The starting design is a helical minibinder of 94 residues that rests its second and third helices against an SCP2 domain-containing protein from Actinomycetota. All structures and effects on binding described here come from a prediction model, not from laboratory tests.

Target: MADLSFLSDGWLEALGEAGAALPARPGVDGVVRFVMTSTPHGKVQFRLVIVDGRVAELLPGRDGEAEATVTWKYADAVAQFSGDLDPDEAYMTGRCKVEDDYARYVFDLRPVFGSGEWTRLLRDLAARSEF

Starting binder: MSPKEILKELVRKRLKKKGQSDEDIEILVEIMDEHLDILAEMVERLEKKAKKMGKKEQKIYLKHLKKGIKQIAKDLVDKYLPFYGPEKLKEAKQ

Predicted complex (target, then binder):
Amino acid sequence: MADLSFLSDGWLEALGEAGAALPARPGVDGVVRFVMTSTPHGKVQFRLVIVDGRVAELLPGRDGEAEATVTWKYADAVAQFSGDLDPDEAYMTGRCKVEDDYARYVFDLRPVFGSGEWTRLLRDLAARSEF
Amino acid sequence: MSPKEILKELVRKRLKKKGQSDEDIEILVEIMDEHLDILAEMVERLEKKAKKMGKKEQKIYLKHLKKGIKQIAKDLVDKYLPFYGPEKLKEAKQ
């Protein structure tokens, strides 16, 4: 039985902990806000603070600054955060919307979010999760 | 035409429509060369994925990808280059 509800506080905490263990990638830095709309719990959002390729902080809620904002409808968020949707595909086919400093997300942070380690992290987390 | 050349031509066309000279257009395209490489790699990978789909799925997928490529070229010109283009043009002409 899955022990984490997707986008719950527990799920977010698990994501941040797993993201802190990613391989170091010196100089790969940025702050991205993820926004999920039409979820069973309404709009859910959080920021990821990436320092040297690792999640330094995961900050739930709508407060605070981010360099780029990436928005997902719920079904696309499920596909993305279960590790089933390639982030390049999501961007190129419009399954997410990237706003503000979009190059920060699409290019600068791609070594993290497009990595096999990130995909594996999401799949491992999904195995423990109820969507 | 390769995905990189397609992206370059879309960027050139939009820059020309916005009144840039042919000389400035080529400088601006060169500024984005590494980014265009990354985007072209994405397109190539997704086209390979599409070839493995059934014909109905492939047609829909490629339609969305084509729309996405056009929007990405527009975003590069409209959202990315305004931050970097004017200063880089000045530097390149020194």

On the binder's helix 2, H35, I38 and L39 gather around target F107, while R45 and K49 pair with the target's acidic D86, D88 and E89. Both helices enclose target M92, and helix 3 continues past target Y91 to Y102 and A103. Each round edits the parent, meaning the best design so far.

## Round 1: H35I and Y80K

Problem: Are these edits likely to strengthen binding?

Solution: No, they probably weaken it. Binder position 35 still meets target F107, and position 80 still meets target Y102 and A103. Both lose a ring, but the unchanged partners leave the decline unexplained.

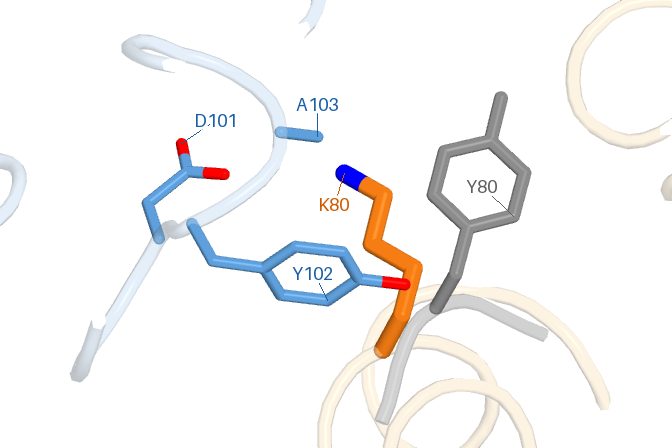
Y80K beside target D101, Y102 and A103, with the old side chain gray, the new one orange and target residues blue. The close-ups each come from a single predicted structure, whose polar contacts are dashed; the text goes by what most predictions agree on, which may be fewer bonds.

## Round 2: K49I and Y61I

Problem: Does this variant bind more tightly or more loosely than the parent?

Solution: Neither; predicted binding is similar. The binder gives up a salt bridge and ring packing at target E89. New contacts elsewhere, including a hydrogen bond from binder Y84 to target D101, may compensate.

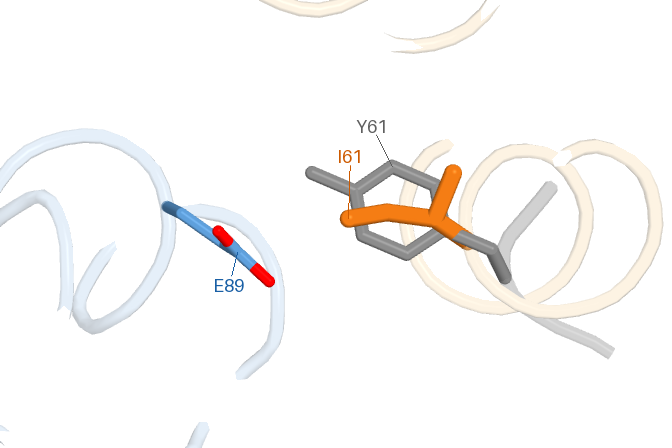
Y61I beside target E89.

## Round 3: R45Y and Y61R

Problem: Should this pair count as a downgrade?

Solution: Yes, a predicted downgrade. Binder R61 gains a salt bridge to target E89, but neutral tyrosine at 45 cannot keep the bridges to target D86 and D88. The trade may be uneven.

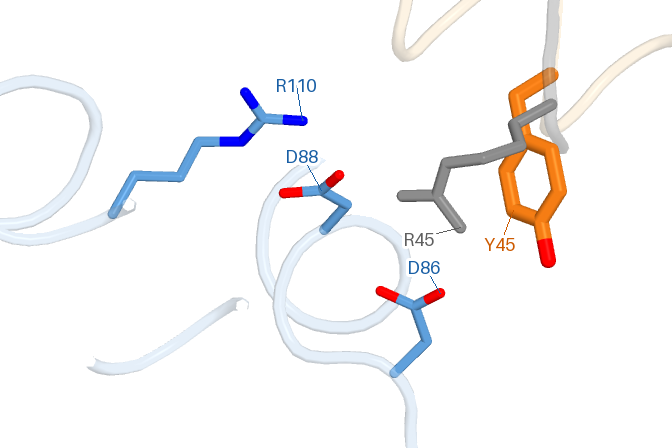
R45Y near target D86, D88 and R110.

## Round 4: M42V, I72K and L76Y

Problem: Is this trio likely to improve binding?

Solution: No, it is probably neutral. The binder's shorter V42 loses target R110, while K72 adds a hydrogen bond to the backbone of target Y91 and Y76 reaches target F107. Gains and losses may cancel.

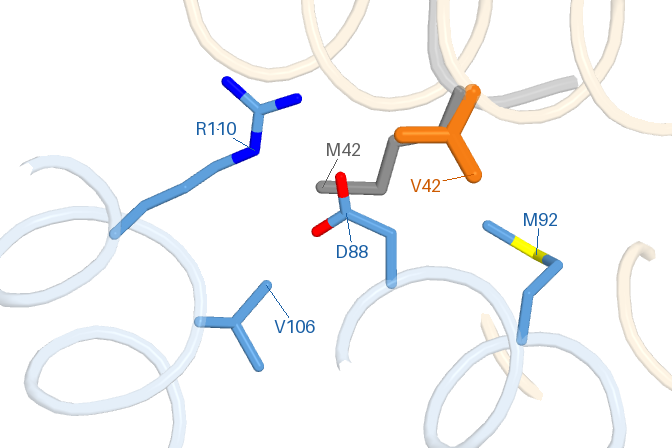
M42V among target D88, M92, V106 and R110.

## Round 5: M42Y

Problem: Does M42Y tighten or loosen binding?

Solution: It loosens predicted binding greatly. Tyrosine keeps methionine's contacts with target D88, M92 and R110, and adds hydrogen bonds to target R110 and the V106 backbone. The contacts don't explain the drop; perhaps a rigid ring fits this central spot poorly.

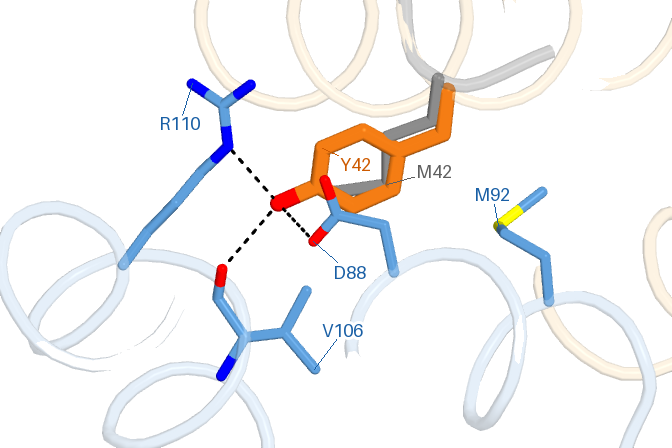
M42Y among target D88, M92, V106 and R110.

## Round 6: V43L, L65N and K79F

Problem: Is this variant a step down?

Solution: Yes, it is predicted to be. Binder L43 still meets target M92, and F79 lies against target Y102 and A103. Polar N65, however, lets go of target M92, and binder Y61 leaves target E89. Thinner hydrophobic cover may contribute.

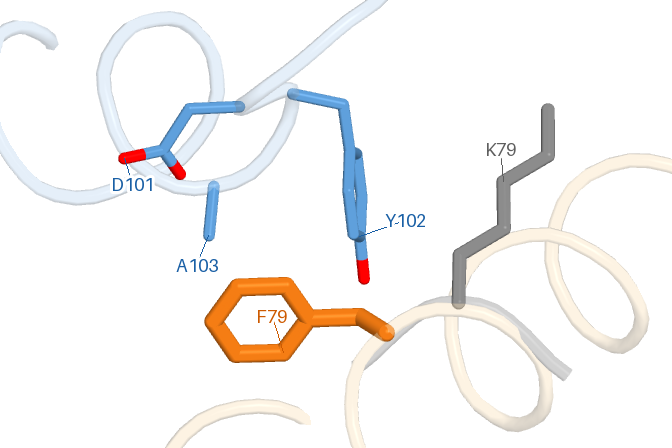
K79F beside target D101, Y102 and A103.

## Round 7: I38V, M42L and L46W

Problem: Should we expect stronger binding from these edits?

Solution: No, it is probably far weaker. Binder position 38 loses target F107, and 42 loses target M92 and R110. Bulky W46 spreads onto target D86 and D88, apparently a poor substitute for the lost packing.

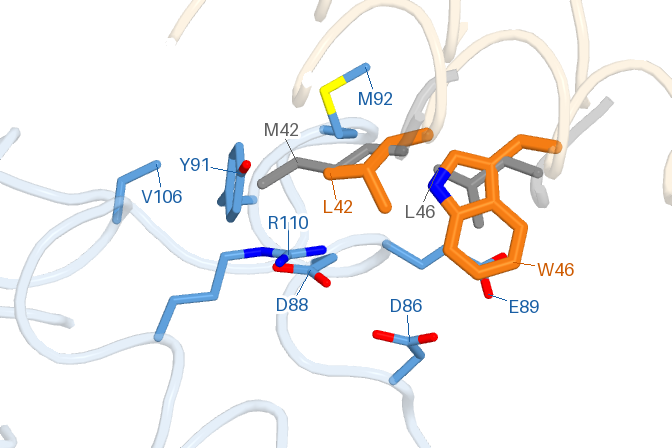
L46W and M42L near target D86, D88, E89, M92 and R110.

## Round 8: L76Y

Problem: Does L76Y alone bind more tightly or more loosely?

Solution: More tightly, by prediction, and it becomes the parent. Leucine only grazes target Y102, whereas tyrosine lies against both target Y102 and F107, plausibly because a larger ring suits this aromatic patch. Binder E41 also gains a salt bridge to target R110, and binder Y84 a hydrogen bond to target D101.

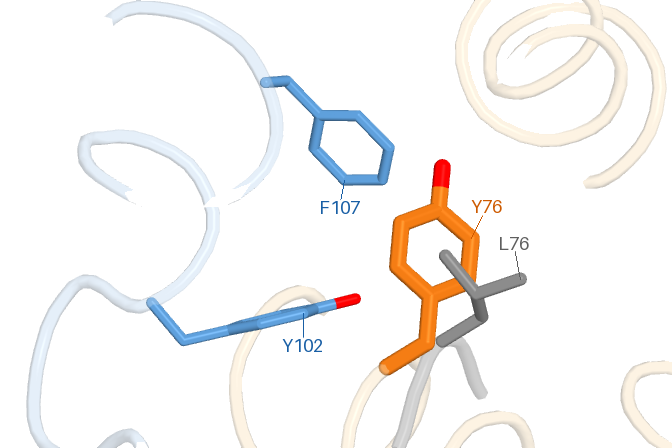
L76Y beside target Y102 and F107.

## Round 9: M42L and R45K

Problem: Is this pair a downgrade from the new parent?

Solution: Yes, a large predicted one. Binder K45 keeps the bridges to target D86 and D88, but target R110 loses both its packing with binder position 42 and its bridge to binder E41. Branched leucine may lack methionine's reach, though neither edit is isolated.

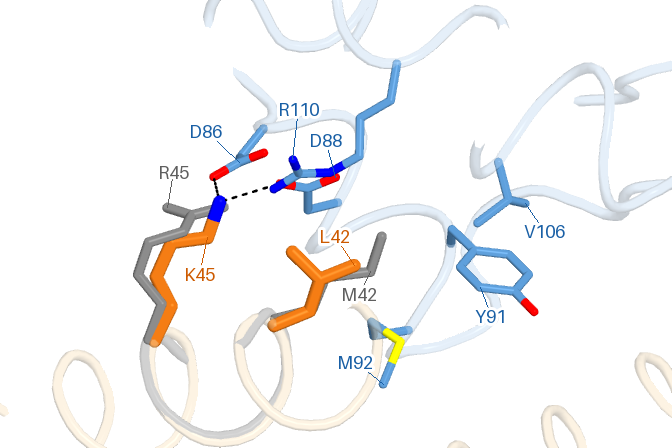
M42L and R45K near target D86, D88, M92 and R110.

## Round 10: H35S

Problem: Is H35S likely to strengthen binding?

Solution: No, it probably weakens it sharply. Serine still touches target F107, but presumably covers less of it than histidine's ring. The binder's recently gained links to target R110 and D101 also disappear.

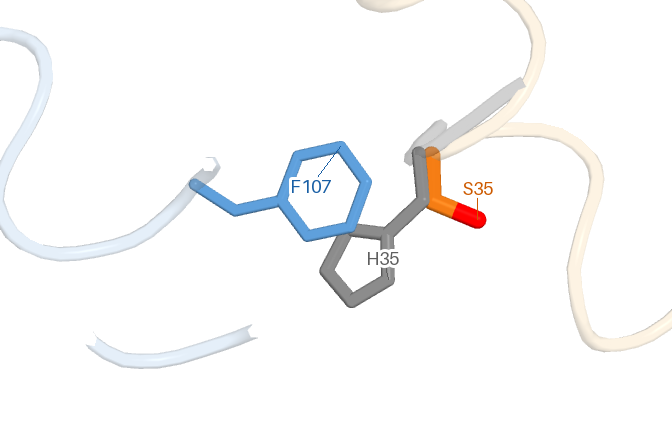
H35S beside target F107.

## Round 11: H64A and I72A

Problem: Do these alanines tighten or loosen the grip?

Solution: They are predicted to tighten it, and both carry forward. Binder A64 settles against target T93, where histidine merely brushed target M92, and A72 retains target Y91 and M92. Binder Y61 gains a hydrogen bond to target E89, and binder L65 meets target M92. Smaller side chains may let helix 3 sit closer.

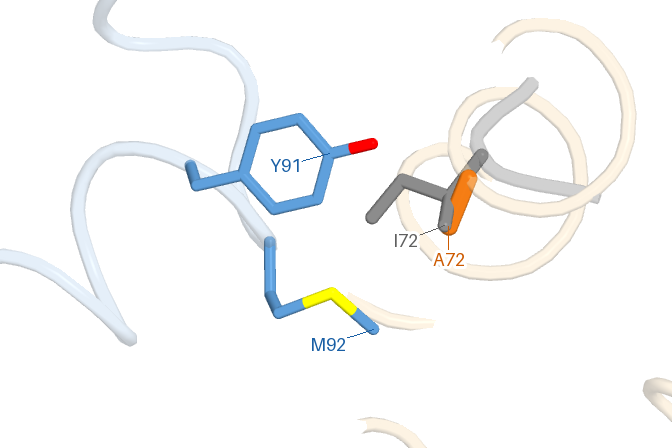
I72A beside target Y91 and M92.

## Round 12: H35M, R45P and Y76F

Problem: Should this combination be considered a downgrade?

Solution: No, the prediction is a lateral move. Binder M35 and F76 both keep target F107, though F76 loses target Y102. Proline, usually awkward in a helix, erases the salt bridges at 45. Added packing around target M92 may offset that.

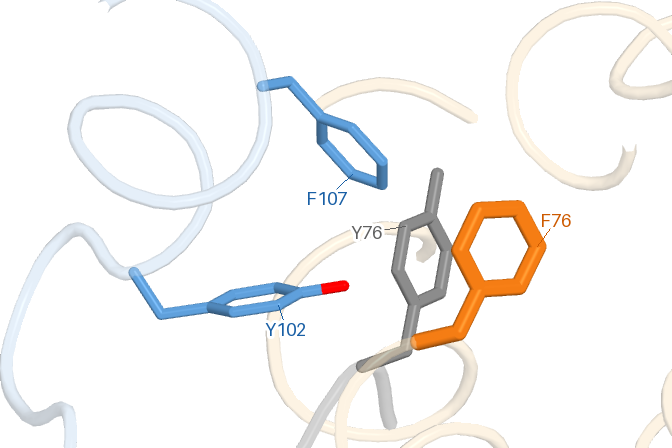
Y76F beside target Y102 and F107.

## Round 13: R45Y and L46G

Problem: Are these edits likely to help binding?

Solution: No, they are probably neutral. The binder's salt bridges at 45 vanish, and glycine has no side chain to meet target E89 and M92. Binder K49 and V43 pick up packing on those two residues, perhaps cushioning the loss.

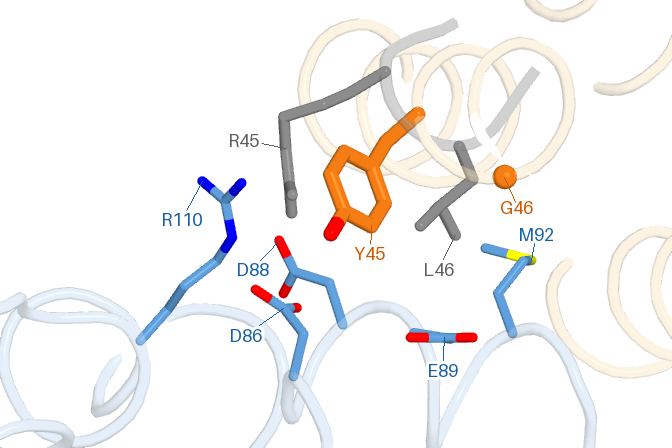
R45Y and L46G near target D86, D88, E89 and M92.

## Round 14: H35Y, Y61T and G68V

Problem: Is binding tighter or looser with this trio?

Solution: Far looser, as modelled. Binder Y35 adds a hydrogen bond to target D108, but T61 abandons target E89 and T93. Binder V68 meets target M92 while its neighbours A64 and L65 lose contact, suggesting that added bulk props helix 3 away.

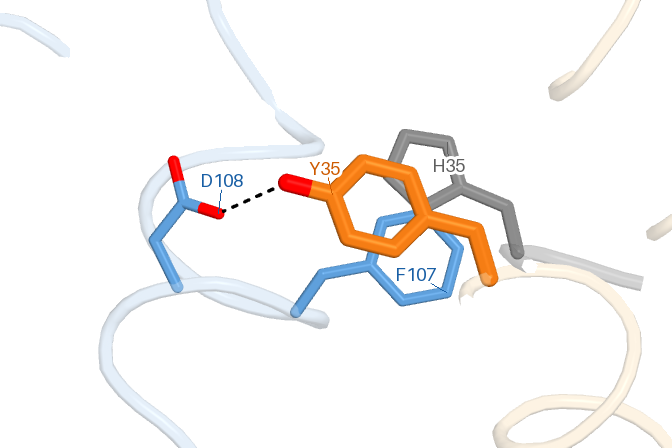
H35Y beside target F107 and D108.

## Round 15: H35V

Problem: Is H35V a step down from the parent?

Solution: Yes, predicted binding falls. Valine still meets target F107, but binder Y76 loses its hold on that ring. A short, branched side chain may support this cluster poorly.

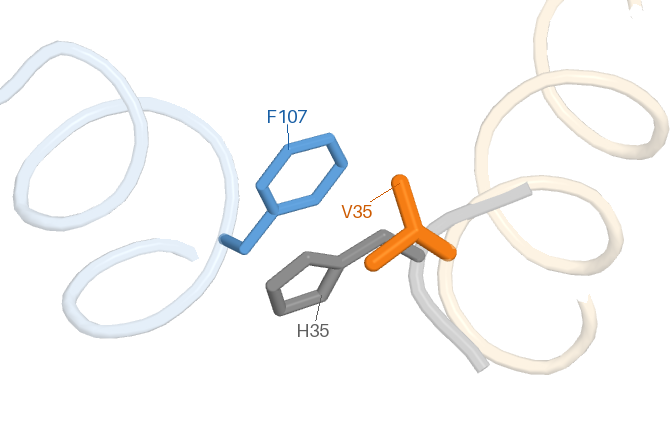
H35V beside target F107.

## Round 16: H35R, Y76I and E87K

Problem: Is this set likely to strengthen binding?

Solution: Yes, likely, and all three edits are kept. Binder R35 preserves packing against target F107 and adds a salt bridge to target D108. Binder I76 trades ring packing for a backbone hydrogen bond to target Y102, and binder K79 now pairs with target D101. Binder position 87 makes no lasting contact either way, though a positive charge may suit this acidic surface. No single edit can take the credit.

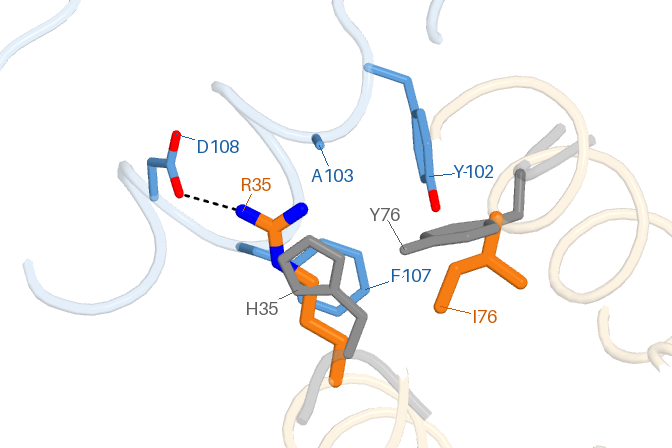
H35R and Y76I near target Y102, A103, F107 and D108.

## The best design

The round 16 variant ranks highest, with predicted binding far better than the start's. It carries H35R, H64A, I72A, L76I (by way of tyrosine) and E87K, and its interface is modelled with confidence.

Final binder: MSPKEILKELVRKRLKKKGQSDEDIEILVEIMDERLDILAEMVERLEKKAKKMGKKEQKIYLKALKKGIKQAAKDIVDKYLPFYGPKKLKEAKQ

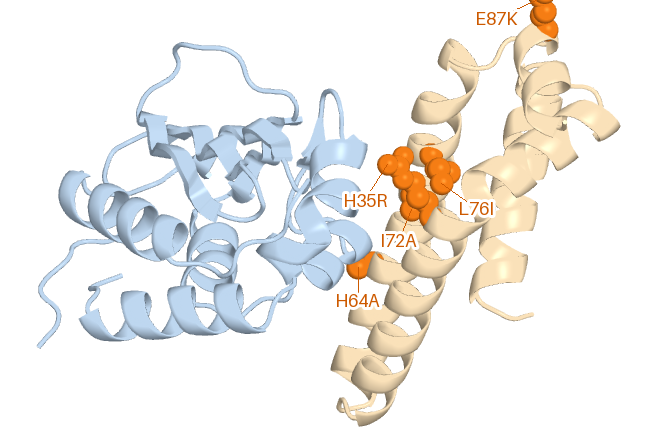
The whole final complex, with the target pale blue, the binder pale orange and side chains that differ from the start as orange spheres.

## What this target wants

The predictions favor hydrophobic cover over target M92 and F107, bordered by positive charges facing the target's acids. On binder helix 2, position 35 appears to need reach: arginine features in the best design, while serine and valine each do harm. Flexible methionine is preferred at 42, where tyrosine and both combinations containing leucine fare badly. The salt bridges from 45 and 49 seem more negotiable.

On binder helix 3, the predictions favor keeping Y61 and L65, with small residues at 64, 68 and 72, and K79 facing target D101. At 76, tyrosine beats leucine on its own, although isoleucine serves alongside R35 and K87. Avoid adding bulk in the middle of the interface just to gain contacts, since even extra hydrogen bonds can accompany much weaker predicted binding.